Scientist: The target is a YgiT-type zinc finger protein from Pseudomonadota: MKCPVCGSADLVREKRDMPFTYREQTTVITEVGADWCNACGEALTDPEQSERVMAAIKRFRLQVDAG

The starting design is an antibody Fv: VH: QVQLVQSGAEVKKPGASVKVSCKGSGYTFRRYFIHWVRQAPGQRLEWIGEIAVGLRDAKYNQKFKGRVTLTVDISASTAYMELSSLRSEDTAVYYCARSHIFGNGALHIWGQGTLVTVSS VL: DVVMTQSPLSLPVTPGEPASISCRSSQSVVDDVGMNYLNWYLQKPGQSPQLLIYGASNRAIGVPDRFSGSGSGTDFTLKISRVEAEDVGVYYCMQALLDPHTFGQGTKVEIK

Numbering runs sequentially along each chain. HC and LC mark the binder's heavy and light chains, and unmarked residues are the target's. How does the design sit?

Colleague: Every structure here, and every verdict on binding, is computed rather than measured. HC L55, HC I101 and HC F102 lie along a target helix carrying V53, M54 and K58, while HC E50 and HC D57 pair with R61. HC H100 meets E42 on a strand, and the LC loops cover the stretch from P19 to T26.

Scientist: In CDR-H1, HC R31 hydrogen-bonds to the T45 backbone and rests against S50. Does HC R31D damage the interface?

Colleague: No, it is predicted to benefit binding, and it is carried forward. The aspartate hydrogen-bonds to T45 and S50, so a short acceptor may suit these hydroxyl-bearing residues.

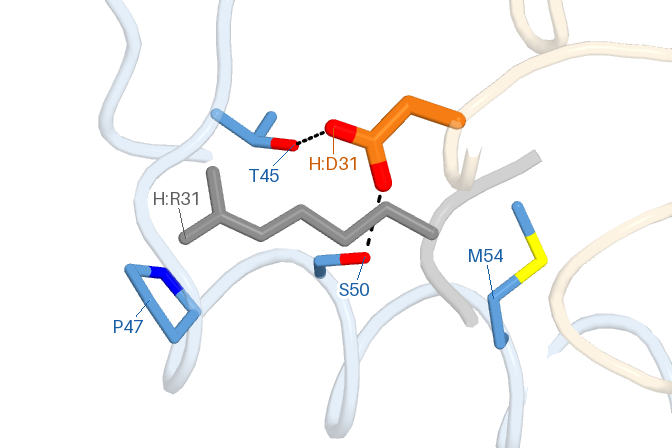
HC R31D, with the old side chain gray, the new one orange, and target T45, P47, S50 and M54 blue. Only one of the repeated predictions is pictured each time, with dashes for its possible hydrogen bonds; only those that persist from model to model count as bonds in the text.

Scientist: In CDR-H3, HC R98 forms a salt bridge with E42. Evaluate the effect of HC R98G on predicted affinity.

Colleague: No discernible effect is predicted, so arginine stays. Glycine makes no lasting contact, which suggests the bridge is dispensable.

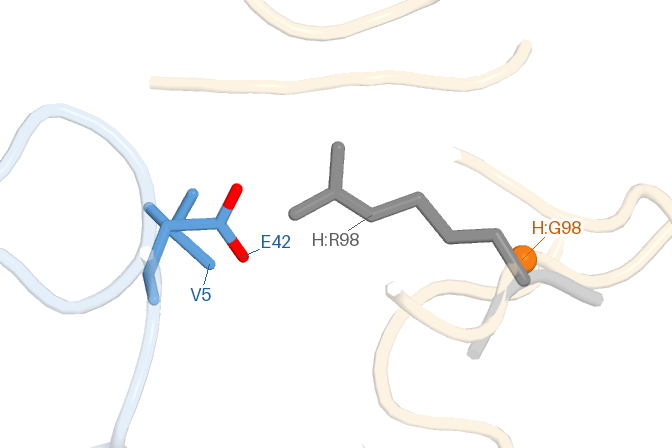
HC R98G with target V5 and E42.

Scientist: HC A52, in CDR-H2, only grazes R61. Is the HC A52S variant expected to bind less well than the best design so far?

Colleague: No, comparable binding is expected, and alanine stays. Serine finds no steady partner, perhaps being too short to reach one.

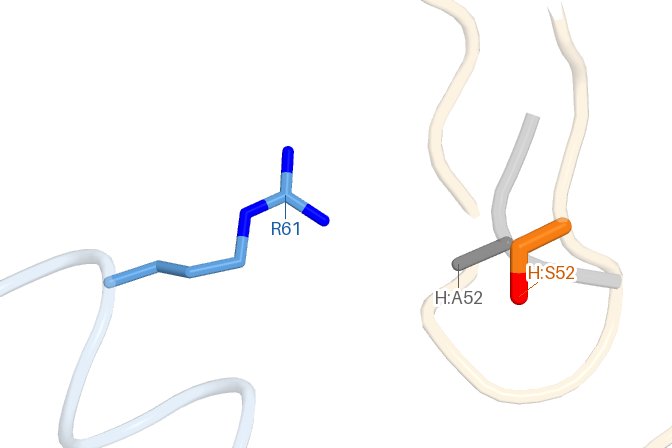
HC A52S with target R61.

Scientist: HC H100, in CDR-H3, lies against E42 and A43. Identify the impact of HC H100Q.

Colleague: Predicted binding strength increases, and the substitution is kept. Glutamine still lies against E42, and hydrogen-bonds to it and to the C40 backbone. Its flexible amide probably reaches both more easily than a ring can.

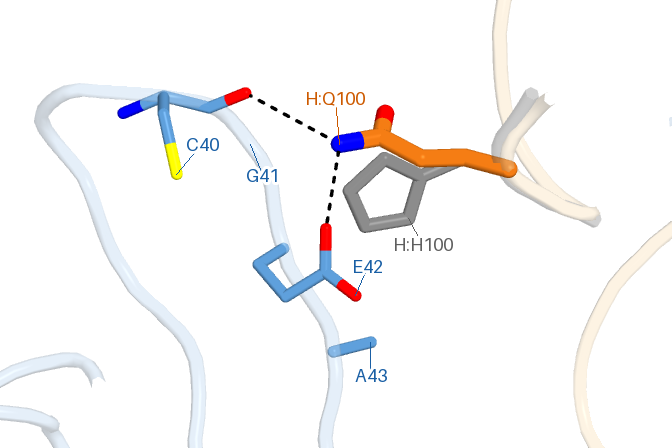
HC H100Q with target C40, G41, E42 and A43.

Scientist: HC G54, in CDR-H2, just brushes M54. True or false: HC G54Y is predicted to bind less tightly than the best design so far.

Colleague: False; computed binding is roughly equal, so glycine remains. The ring settles against S50, E51 and M54, but the added contact brings no evident gain.

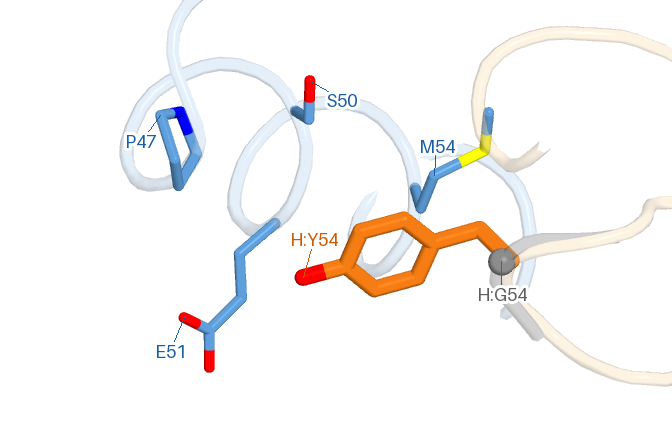
HC G54Y with target P47, S50, E51 and M54.

Scientist: Back to HC A52 and its faint contact with R61. What does HC A52L do to the strength of the complex?

Colleague: It is predicted to strengthen it greatly, and it is carried forward. Leucine reaches M54 and I57, and HC I101 gains contact with F20. Covering the helix's hydrophobic face is the likely benefit. Meanwhile R61 loses its salt bridge to HC E50 but also escapes the like charge of HC K59.

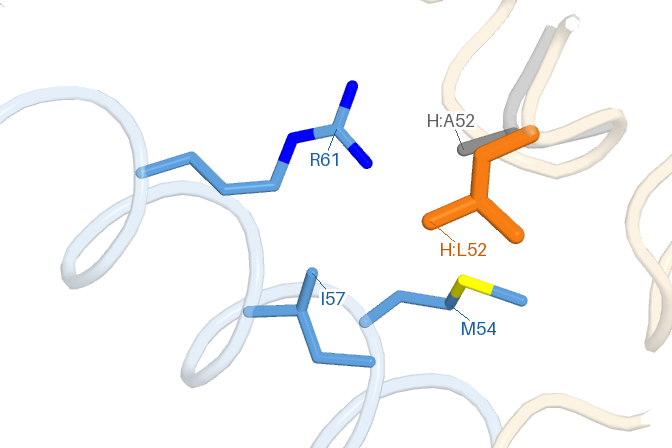
HC A52L with target M54, I57 and R61.

Scientist: HC F102, in CDR-H3, nestles among M18, I29, V32 and V53. Can you tell me whether HC F102Y damages the interface?

Colleague: Yes, modelled binding suffers badly. Tyrosine keeps M18 but leaves the other three, hydrogen-bonding to the G41 and A43 backbone, and HC Q100 loses its bond to C40. The hydroxyl probably draws the ring out of a nonpolar pocket.

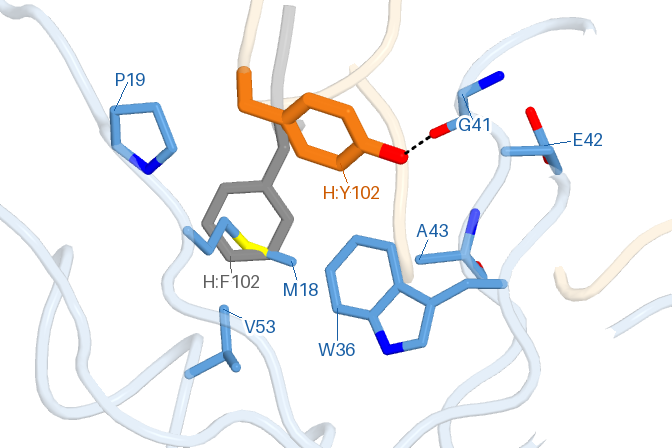
HC F102Y with target M18, G41, A43 and V53.

Scientist: LC D32, in CDR-L1, skims E24, Q25 and T26. Evaluate the effect of LC D32E.

Colleague: Modelled affinity shows no discernible change, so aspartate stays. Glutamate leans on Q25 and T26 and hydrogen-bonds to the T26 backbone, which may merely replace a bond to water.

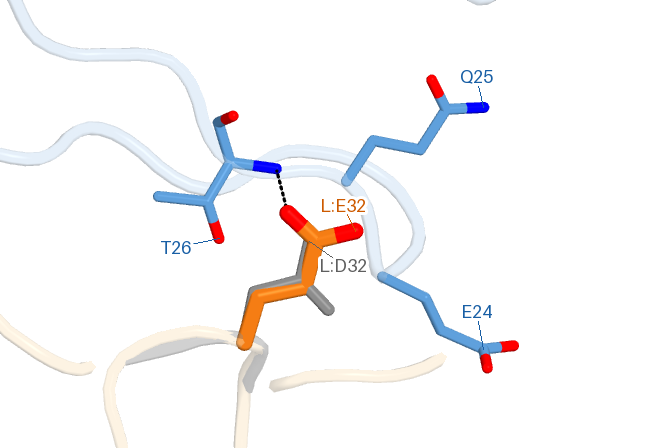
LC D32E with target E24, Q25 and T26.

Scientist: HC F102 still sits among M18, I29, V32 and V53. Would the HC F102W variant be expected to bind less well?

Colleague: Yes, much weaker binding is predicted. Tryptophan touches M18, E42 and A43 and hydrogen-bonds to the G41 backbone, while HC Q100 again loses C40. Both larger rings give up the same three contacts, suggesting a pocket with little room for extra bulk or polarity.

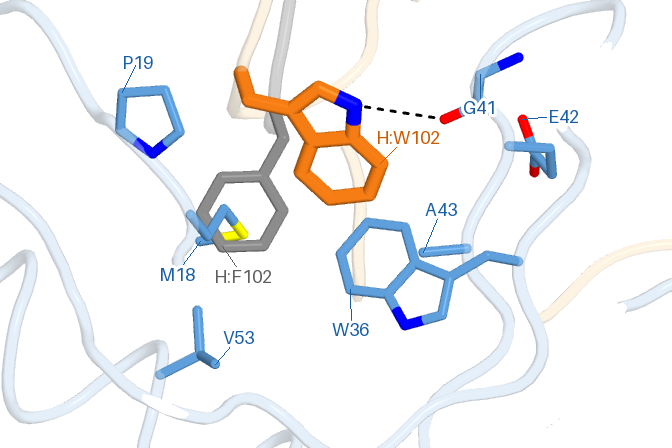
HC F102W with target M18, G41, E42, A43 and V53.

Scientist: HC L55, in CDR-H2, rests on M54 and K58. Identify the impact of HC L55R.

Colleague: Computed binding strength decreases. Arginine keeps both contacts, adds A55 and pairs with E51, but HC I101 loses F20. A positive charge beside K58 and the nonpolar M54 may cost more than the salt bridge returns.

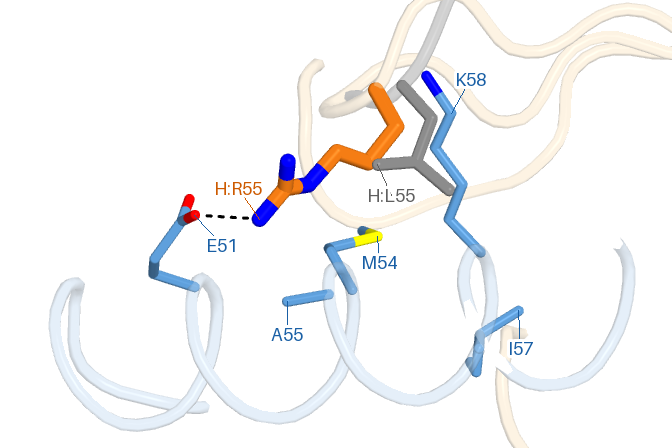
HC L55R with target E51, M54, A55 and K58.

Scientist: HC Q100 hydrogen-bonds to E42 and the C40 backbone. True or false: HC Q100T is expected to bind less tightly than the best design so far.

Colleague: True, it is predicted to bind far less tightly. Threonine hardly reaches E42 and makes neither bond, presumably because it is too short.

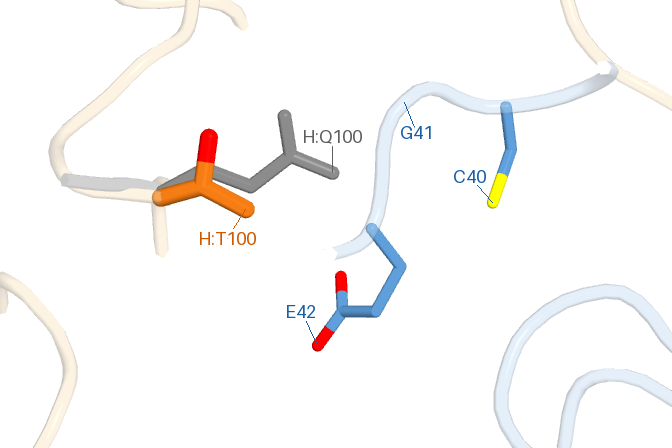
HC Q100T with target C40, G41 and E42.

Scientist: This step returns to LC D32, lightly touching E24, Q25 and T26. What does LC D32Q do to the strength of the complex?

Colleague: Nothing notable is predicted, and it is not kept. Glutamine meets Q25 and bonds to the T26 backbone, much as glutamate does. Charge seems to matter little here.

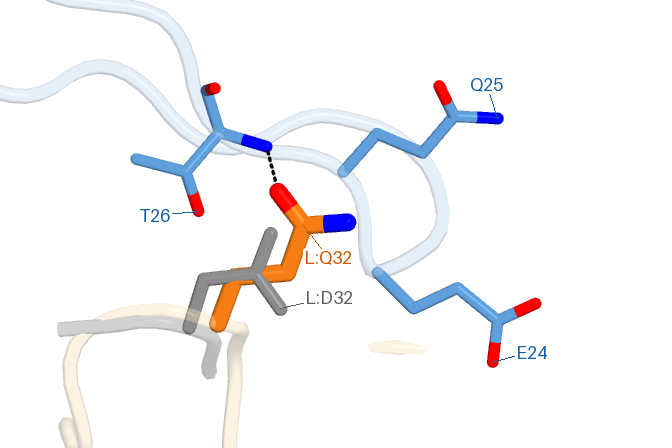
LC D32Q with target E24, Q25 and T26.

Scientist: HC R98 still pairs with E42. Does HC R98H damage the interface?

Colleague: Yes, binding is predicted to suffer severely. Histidine holds no steady contact, and HC L52 slips off I57. Glycine loses the same bridge harmlessly, albeit in an earlier design, so that loss alone is no explanation. The ring may disturb its neighbours, but the contacts leave this open.

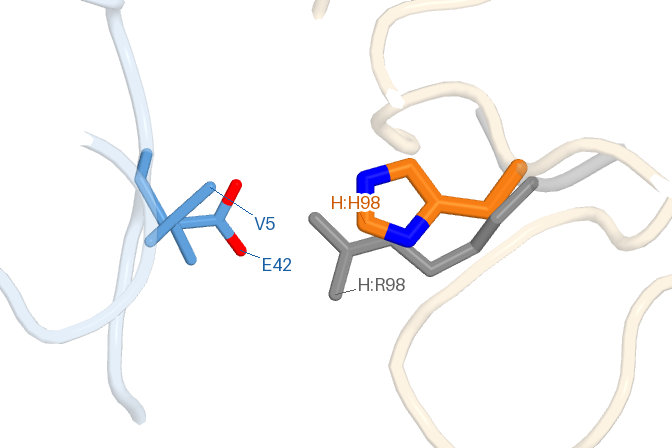
HC R98H with target V5 and E42.

Scientist: HC Q100 bridges C40 and E42. Evaluate the effect of HC Q100P.

Colleague: Predicted affinity decreases. Proline has no hydrogen-bond donor and no lasting contact with the target. As with threonine, the missing bonds are the probable cause.

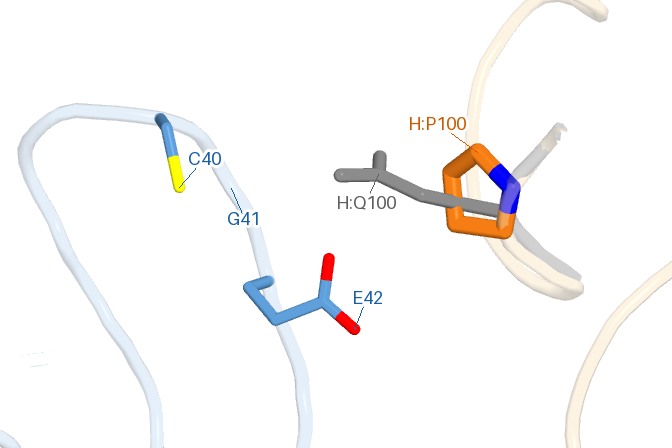
HC Q100P with target C40, G41 and E42.

Scientist: LC Y37, in CDR-L1, lies against the strand residue T21 and hydrogen-bonds to it. Is the LC Y37T variant predicted to bind less well?

Colleague: Yes, weaker binding is expected. Threonine apparently cannot span the gap to T21, and LC V33 also loses P19.

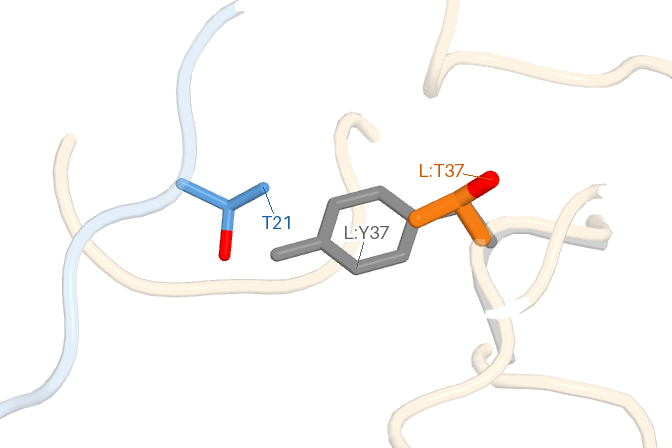
LC Y37T with target T21.

Scientist: With LC Y37 still on T21, identify the impact of LC Y37I.

Colleague: Modelled binding strength decreases. Isoleucine makes no steady contact, and HC Q100 loses C40 while HC F102 loses I29. Hydrophobicity alone seems insufficient.

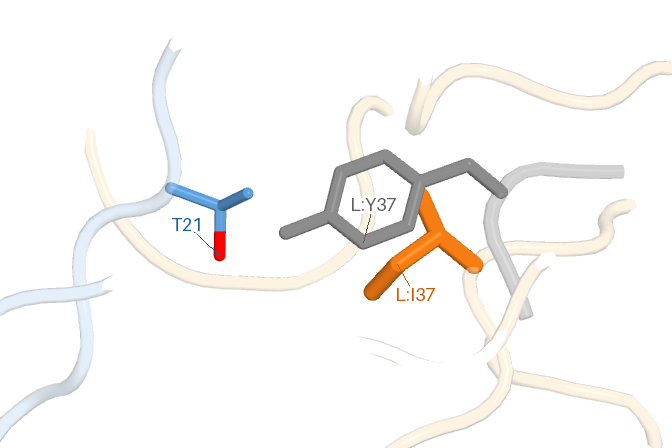
LC Y37I with target T21.

Scientist: True or false: LC Y37E, replacing that same partner of T21, is expected to bind less tightly than the best design so far.

Colleague: True, looser binding is predicted. Glutamate only brushes T21. Tyrosine probably works by combining reach, a flat packing surface and a hydroxyl.

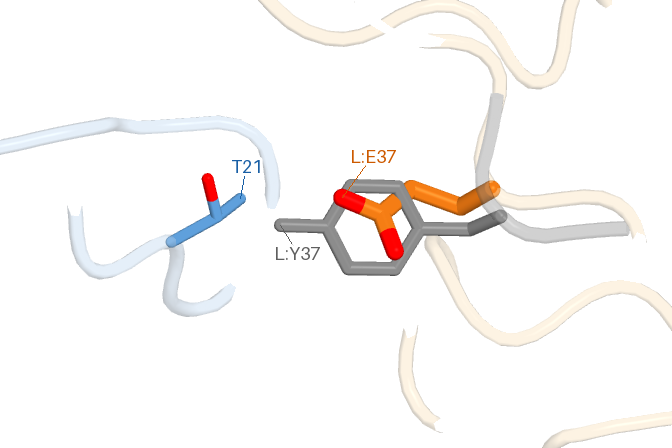
LC Y37E with target T21.

Scientist: HC L52 covers M54 and I57. What does HC L52D do to the strength of the complex?

Colleague: It is predicted to weaken it greatly. The variant cannot be placed reliably, so its contacts are unknown, though a charge would plausibly be unwelcome on this hydrophobic patch.

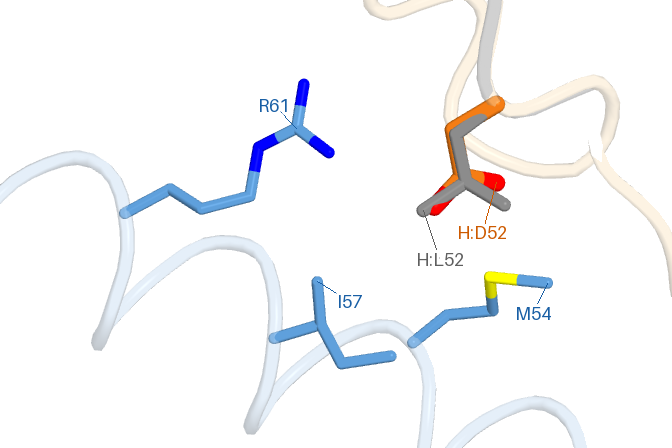
HC L52D, laid onto the earlier design's pose, with target M54, I57 and R61.

Scientist: Which design ranks highest overall?

Colleague: The one carrying HC R31D, HC A52L and HC H100Q: VH: QVQLVQSGAEVKKPGASVKVSCKGSGYTFRDYFIHWVRQAPGQRLEWIGEILVGLRDAKYNQKFKGRVTLTVDISASTAYMELSSLRSEDTAVYYCARSQIFGNGALHIWGQGTLVTVSS VL: DVVMTQSPLSLPVTPGEPASISCRSSQSVVDDVGMNYLNWYLQKPGQSPQLLIYGASNRAIGVPDRFSGSGSGTDFTLKISRVEAEDVGVYYCMQALLDPHTFGQGTKVEIK

It is predicted to bind far better than the start, and its interface is modelled with confidence.

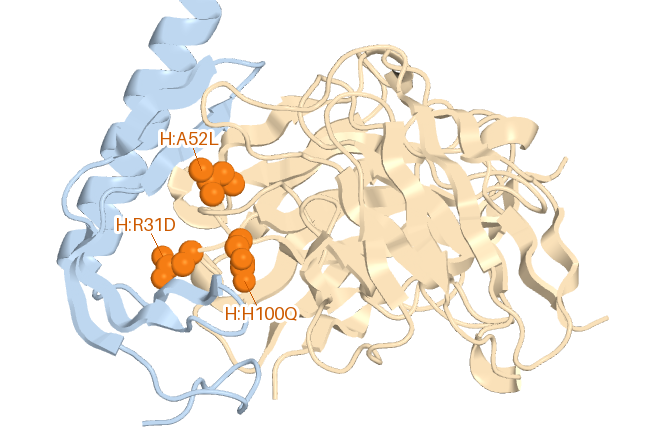
The final complex, with the target pale blue, the binder pale orange and the side chains that differ from the start as orange spheres.

Scientist: So what does this target want from a binder?

Colleague: The predictions favor nonpolar side chains along the helix: leucine at HC 52 against M54 and I57, leucine at HC 55 against M54 and K58, and phenylalanine at HC 102 among M18, I29, V32 and V53. Around these they favor hydrogen-bonding groups of suitable length: aspartate at HC 31 for S50, glutamine at HC 100 for C40 and E42, and tyrosine at LC 37 for T21.

They disfavor aspartate at HC 52, arginine at HC 55, larger rings at HC 102, and shorter side chains at HC 100 or LC 37. HC 98 tolerates glycine in an earlier design, but histidine there fares poorly. The extra contacts at HC 54 and LC 32 bring no predicted gain.